# Nanobody substitutions against a DUF600 family protein

The target is a DUF600 family protein from Enterobacterales, and the sequence used may be one domain of it. The binding site spans a helix near the N-terminus, the loop after it and a neighbouring stretch of strands.

Target sequence: MSLDDKIYAEIGQLLFNAAPDDAKKIIMDAQLSLDGNCCQFKYNYINDSNDKHWFLPEDGLTDHKLRELLVSLRQFFVENIHSEQPPHWSGCIVTVDVEKMKLNVDFKYED

The binder is a 124-residue nanobody with three binding loops, CDR1, CDR2 and CDR3.

Starting sequence: EVQLVESGGGLVQPGGSLRLSCAASGFDFGFLFMSWVRQAPGKGLEWIGRINSKGTTKYNPSLKSLVTISRDNSKNTLYLQMNSLRAEDTATYYCAKPVFQINDDDDPMPIDYWGQGTTVTVSS

Numbering runs sequentially along each chain and follows no antibody scheme. Every effect rests on how a structure prediction model rates the interface, so structures and outcomes alike are computed, not measured. Each candidate is made from and compared with the current lead, the best design so far, which is initially the starting nanobody. Substitutions always refer to the binder.

## 1. F31L

What happens when F31L trades an aromatic ring in CDR1 for a branched side chain?

Predicted binding is essentially unchanged, and the substitution is not kept. Binder Phe31 rests against target Asn17, whereas leucine only grazes target Gln13 and Asn17. The salt bridge from binder Lys58 to target Glu99 also disappears, suggesting that neither it nor the ring's packing is decisive here.

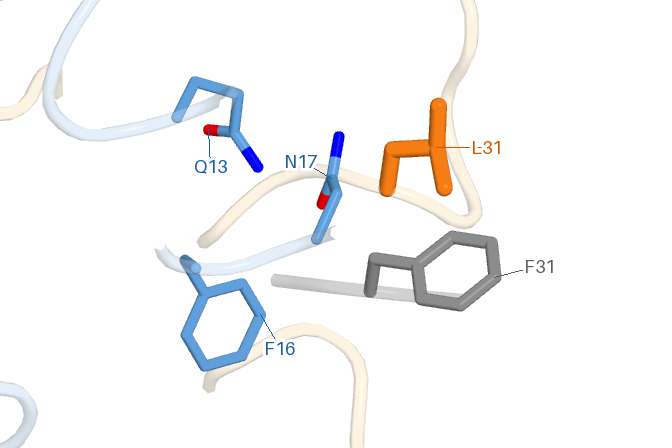
F31L beside target Gln13, Phe16 and Asn17, with the old side chain in gray, the new one in orange and target residues in blue. The close-ups each come from a single predicted structure, whose polar contacts are dashed; the text counts only contacts that most of the models share.

## 2. F100L

How does the same exchange fare in CDR3, as F100L?

This candidate scores below the current lead. Binder Phe100 touches Gly12, Gln13 and Phe16 on the target helix, plus Val96 and Met101 on its strands. With leucine, the complex cannot be placed reliably. A smaller side chain may be unable to span both surfaces, and Phe100 stays.

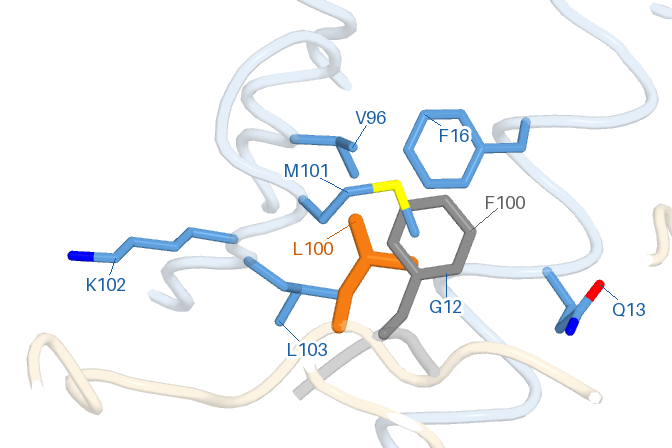
F100L among target Gly12, Gln13, Phe16, Val96 and Met101.

## 3. F33Y/F100L/M109D

What if that leucine comes with a CDR1 hydroxyl and a CDR3 negative charge, in F33Y/F100L/M109D?

Predicted binding is reduced, so all three are dropped. In the current lead, binder Phe33 lies against target Phe16 and Met101, while binder Met109 has no consistent partner. The candidate has no dependable binding geometry. F100L causes a loss alone, so the effects of its companions remain unclear.

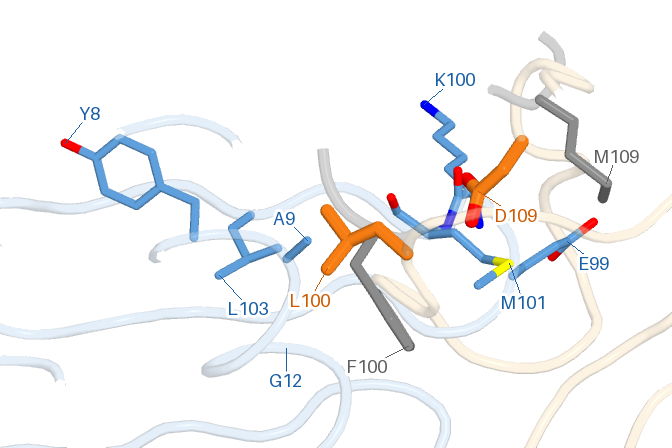
F100L and M109D, overlaid on the earlier design's pose, with target Tyr8, Gly12, Lys100 and Met101.

## 4. F100S

How does a small polar side chain do in F100S?

The candidate is expected to be a weaker binder and is set aside. Its placement is uncertain, but serine offers little nonpolar surface to replace the ring against target Phe16, Val96 and Met101.

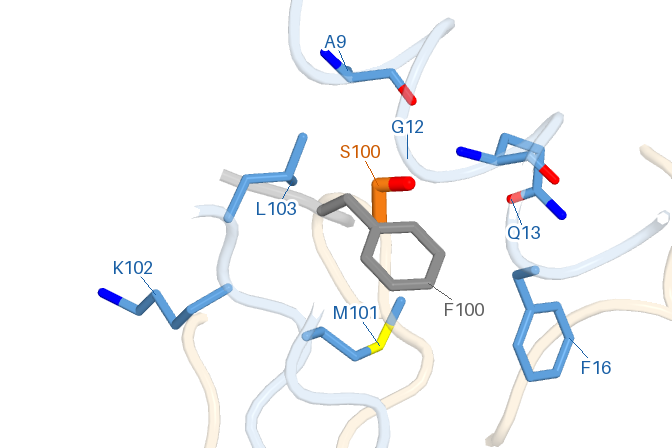
F100S, overlaid on the earlier design's pose, near target Gly12, Phe16 and Met101.

## 5. F100M

What does F100M do with a long, flexible, nonpolar side chain?

It gives a predicted loss, and binder Phe100 is retained. Again no trustworthy pose emerges. Taken with leucine, this suggests that hydrophobicity alone is insufficient and that the ring's flat shape matters, perhaps because target Gly12 has no side chain and lets it lie close to the helix.

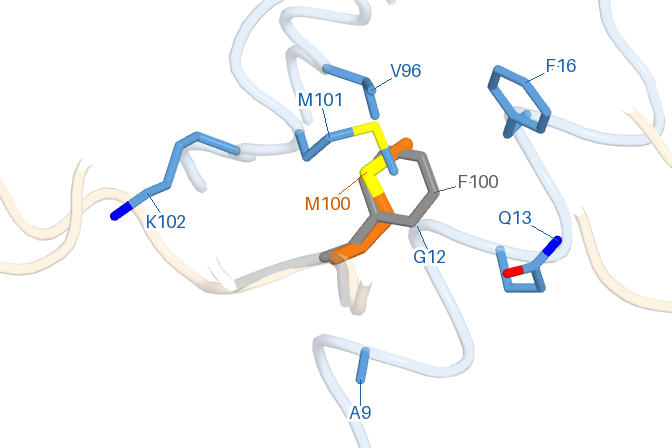
F100M with target Gly12, Phe16, Val96 and Met101.

## 6. N103Q

Does lengthening a CDR3 amide by one carbon, in N103Q, make a difference?

Predicted binding stays about level, and the current lead stands. Both asparagine and glutamine form a backbone-to-backbone hydrogen bond with target Leu103. That bond uses no side-chain atoms, which probably explains the tolerance.

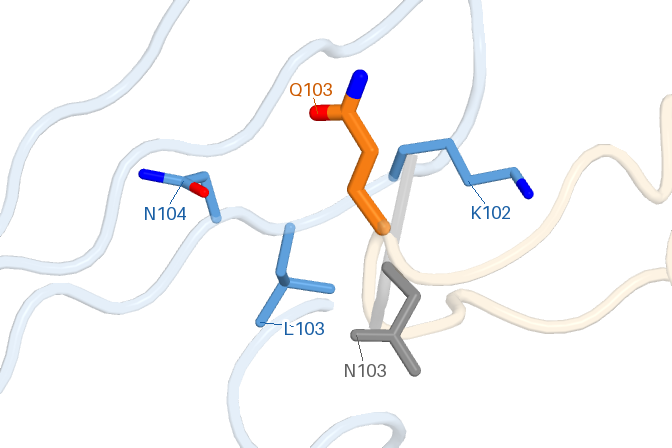
N103Q alongside target Lys102, Leu103 and Asn104.

## 7. L32M/F33L/F100Y

What follows when L32M/F33L/F100Y reshapes two CDR1 side chains and adds a hydroxyl in CDR3?

The combination scores below the current lead and is not adopted. The original residues cover target Gln13, Phe16 and Met101, among others, but their replacements cannot be located with confidence. Tyrosine's hydroxyl might be hard to bury, or binder Phe33's ring might be missed. This candidate cannot separate those possibilities from an effect of L32M.

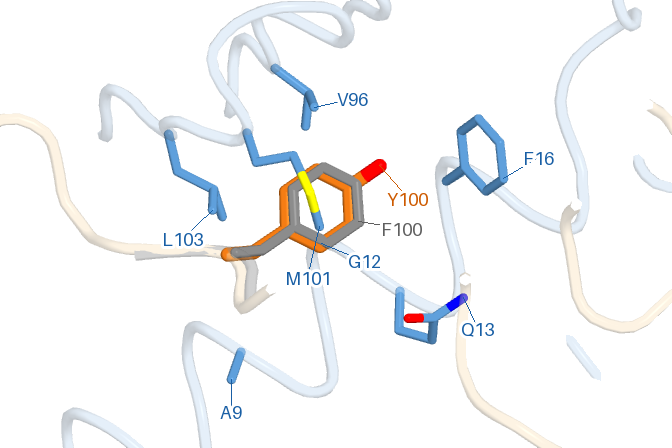
F100Y near target Gly12, Gln13, Phe16 and Val96.

## 8. D107E

What comes of giving a CDR3 carboxylate more reach with D107E?

There is no clear predicted gain or loss, so aspartate remains. Either side chain only brushes target Lys102. Elsewhere, binder Lys54 gains a hydrogen bond to the backbone of target Ala19, and binder Met109 meets target Met101. Extra modelled contacts do not necessarily make a better design.

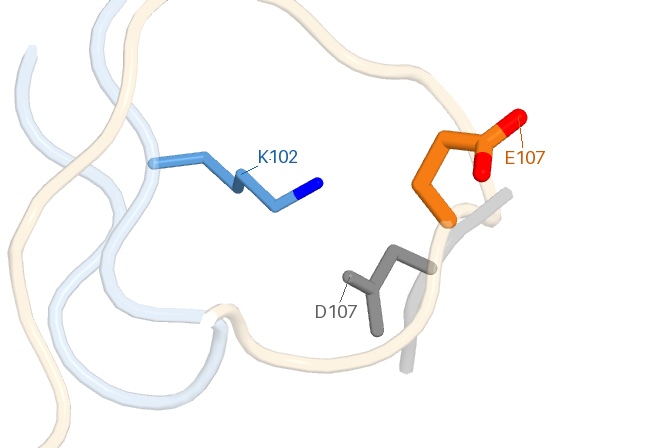
D107E next to target Lys102.

## 9. P110N

How does the nanobody respond when P110N replaces a CDR3 proline with asparagine?

Predicted binding is improved, and this candidate becomes the current lead. Binder Pro110 sits against target Lys102, while Asn110 has no persistent contact at this stage. Binder Arg50 now meets target Met101, and binder Lys54 meets target Phe16. Hydrogen bonds from binder Gln101 to target Lys102 and from binder Asn103 to target Leu103 are lost.

These mixed changes do not readily explain the gain. Proline restricts the backbone, so removing it may let the loop settle differently.

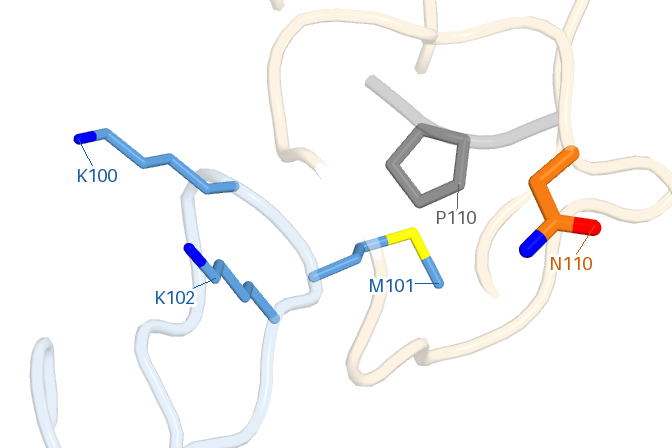
P110N with target Lys100, Met101 and Lys102.

## 10. F31M

With Asn110 in place, what does the flexible CDR1 side chain of F31M do?

The candidate scores about the same as the current lead and is not carried forward. Methionine, like phenylalanine, touches target Asn17 and keeps a backbone hydrogen bond with target Gln13. As with F31L, an aromatic ring appears optional here.

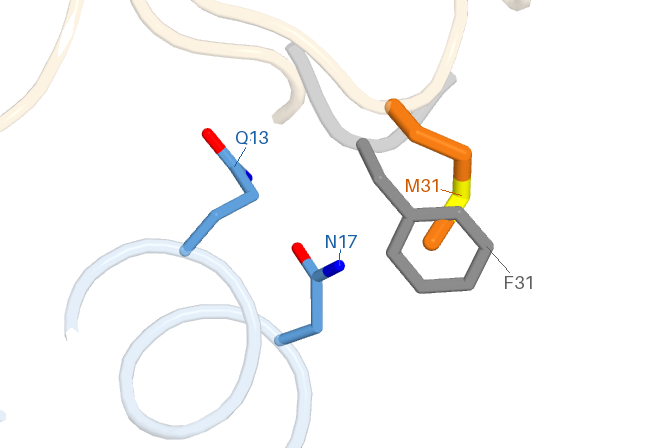
F31M beside target Gln13 and Asn17.

## 11. F31P/K54N/D112I

What is the effect of changing all three loops with F31P/K54N/D112I?

The predicted loss is large, and none is kept. In the current lead, binder Phe31 engages the target helix, binder Lys54 touches target Phe16 and forms a salt bridge with target Asp21, and binder Asp112 scarcely reaches target Met1. No reliable arrangement is found for the candidate. Proline could distort CDR1, and asparagine cannot form the salt bridge, but no single cause is isolated.

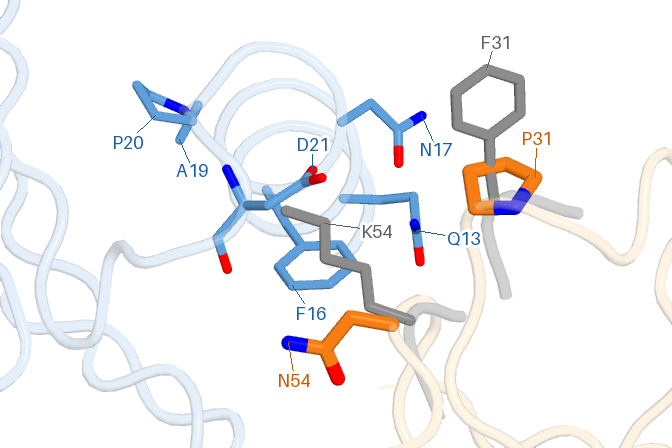
K54N and F31P, overlaid on the earlier design's pose, with target Gln13, Phe16, Asn17 and Asp21.

## 12. P98L

What happens when P98L puts leucine at the base of CDR3?

The candidate is expected to be a much stronger binder and takes over as the current lead. Both proline and leucine contact target Met101. The new contacts appear in CDR1, where binder Phe31 now presses against target Gln13 and Leu14 and gains a backbone hydrogen bond with target Asn17. Leucine may fit the nonpolar methionine better, or its freer backbone may help seat the nanobody against the helix.

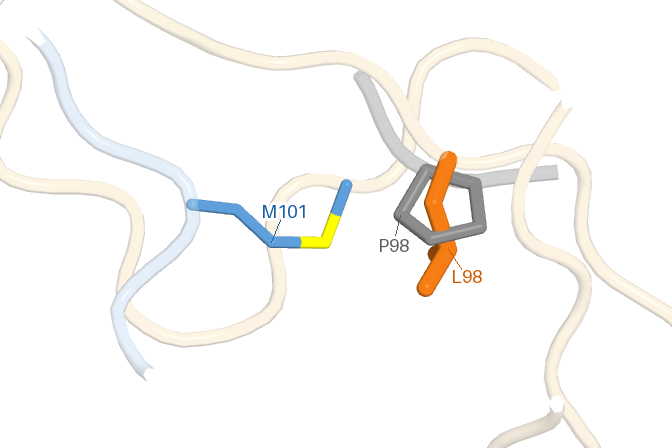
P98L next to target Met101.

## 13. F33Y/F100L/P108D

How does this lead take F33Y/F100L/P108D, which joins two earlier substitutions to another CDR3 proline replacement?

Predicted binding is sharply reduced, and the set is discarded. Binder Phe33 and Phe100 both contact target Gln13, Phe16 and Met101 beforehand, whereas binder Pro108 has no regular partner. The new contacts cannot be read reliably. Losing the Phe100 ring is a plausible cause, though the other substitutions may contribute.

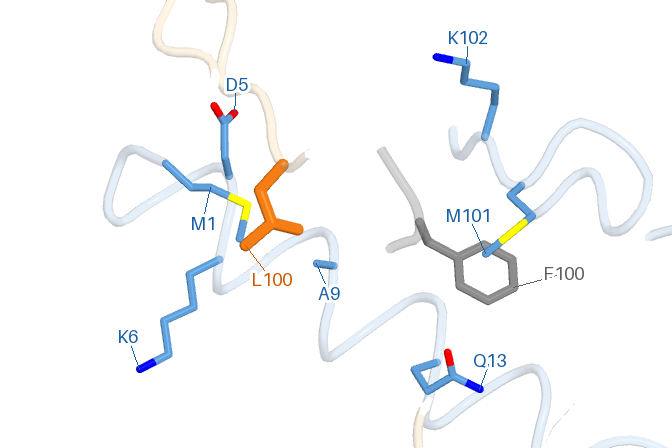
F100L, overlaid on the earlier design's pose, near target Ala9, Gln13 and Met101.

## 14. F100N

What does a polar amide do in place of the CDR3 ring, in F100N?

It scores far below the current lead, so phenylalanine stays. The pose is unresolved, but asparagine is probably too small and polar to cover target Phe16, Val96 and Met101. The lead has changed since F100S, so the larger drop does not rank asparagine below serine.

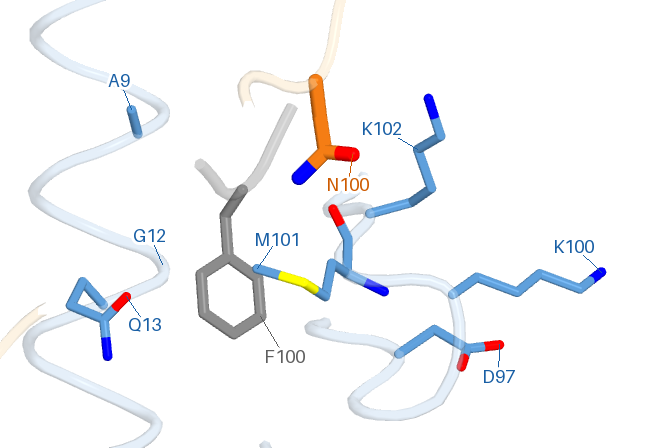
F100N, overlaid on the earlier design's pose, with target Gly12, Gln13 and Met101.

## 15. L32Y/N52D/I102L

What results from L32Y/N52D/I102L, which brings a ring to CDR1, a charge to CDR2 and different branching to CDR3?

There is a predicted gain, and all three enter the current lead. Binder Tyr32 keeps leucine's contact with target Gln13 and adds packing and a hydrogen bond to target Glu10. Binder Asp52 touches target Phe16, as asparagine does. Binder Leu102 retains target Tyr8 but gives up isoleucine's contacts with target Leu103 and Val105.

Tyrosine's reach and hydroxyl suit a glutamate partner and could explain the gain, but none of these substitutions is tested alone.

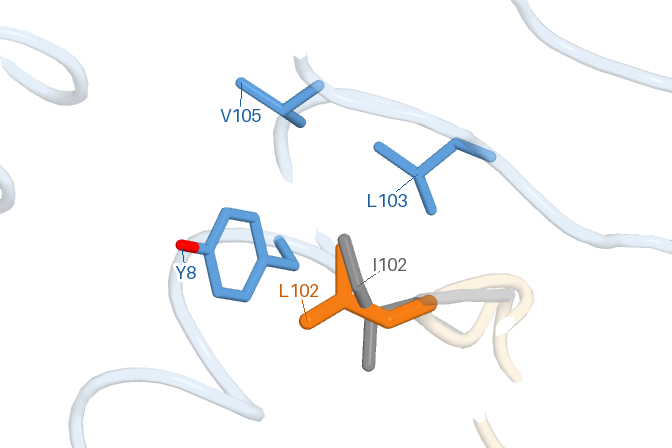
I102L with target Tyr8, Leu103 and Val105.

## 16. V99D

How does a negative charge in CDR3 fare in V99D?

Predicted binding is effectively unchanged, and valine is retained. Aspartate preserves the contact with target Ala9 and adds a salt bridge to target Lys6. The cost of stripping water from the charges may offset their attraction.

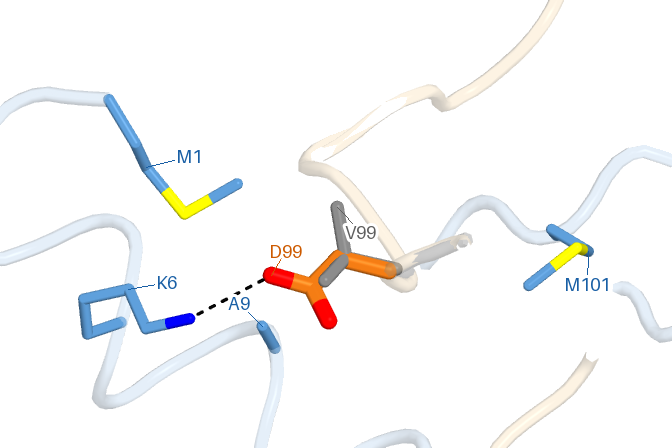
V99D near target Lys6 and Ala9.

## 17. K58L

What happens when K58L makes a charged CDR2 position nonpolar?

The candidate scores roughly level with the current lead, which stays in place. Binder Lys58 lies against target Glu99 and forms a salt bridge with it, while leucine makes no lasting contact. As F31L also suggests, this charge pair seems to contribute little.

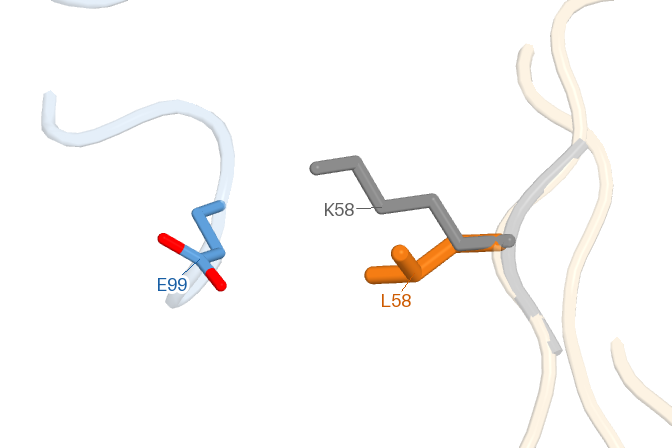
K58L beside target Glu99.

## The best design and what the target wants

The best design overall is candidate 15, carrying L32Y/N52D/P98L/I102L/P110N. It is expected to be a much stronger binder than the starting nanobody, and its interface is predicted with confidence.

Final sequence: EVQLVESGGGLVQPGGSLRLSCAASGFDFGFYFMSWVRQAPGKGLEWIGRIDSKGTTKYNPSLKSLVTISRDNSKNTLYLQMNSLRAEDTATYYCAKLVFQLNDDDDPMNIDYWGQGTTVTVSS

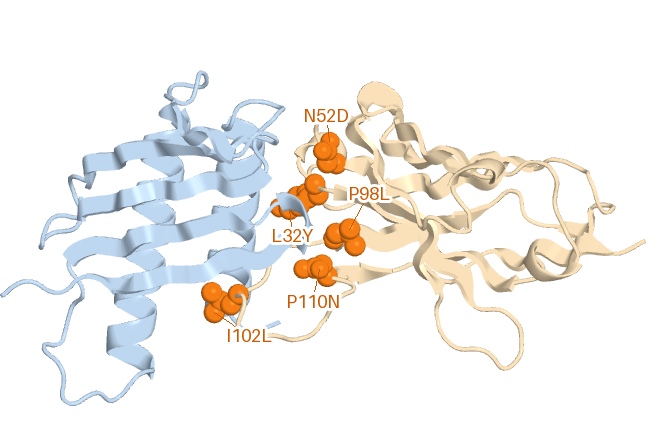
The whole final complex, with the target in pale blue, the binder in pale orange and side chains that differ from the start as orange spheres.

The predictions favor phenylalanine at binder position 100, bridging the target's helix and strands. Leucine, methionine, serine and asparagine each reduce predicted binding, while tyrosine appears only in a losing combination. Binder Phe33 shares the nonpolar patch at target Phe16 and Met101, although it is never changed alone.

In the binder's CDR3, leucine at 98 and asparagine at 110 are each favored over proline. Both touch target Met101 in the final model, where Asn110 also hydrogen bonds to its backbone. Binder Gln101 and Asn103 pair with the target strand through their backbones, and the hydrogen bonds lost with P110N are present again.

Around this core, binder Tyr32, Asp52 and Leu102 are favored as a set, and binder Lys54 supplies a positive partner for target Asp21. Binder positions 31, 58, 99, 103 and 107 tolerate the single substitutions tried, and adding a salt bridge to target Lys6 or removing one to target Glu99 makes little predicted difference.

Overall, the predictions favor keeping the aromatic core and backbone pairing. They argue against smaller or non-aromatic residues at binder position 100, proline at 98 or 110, and the combination F31P/K54N/D112I.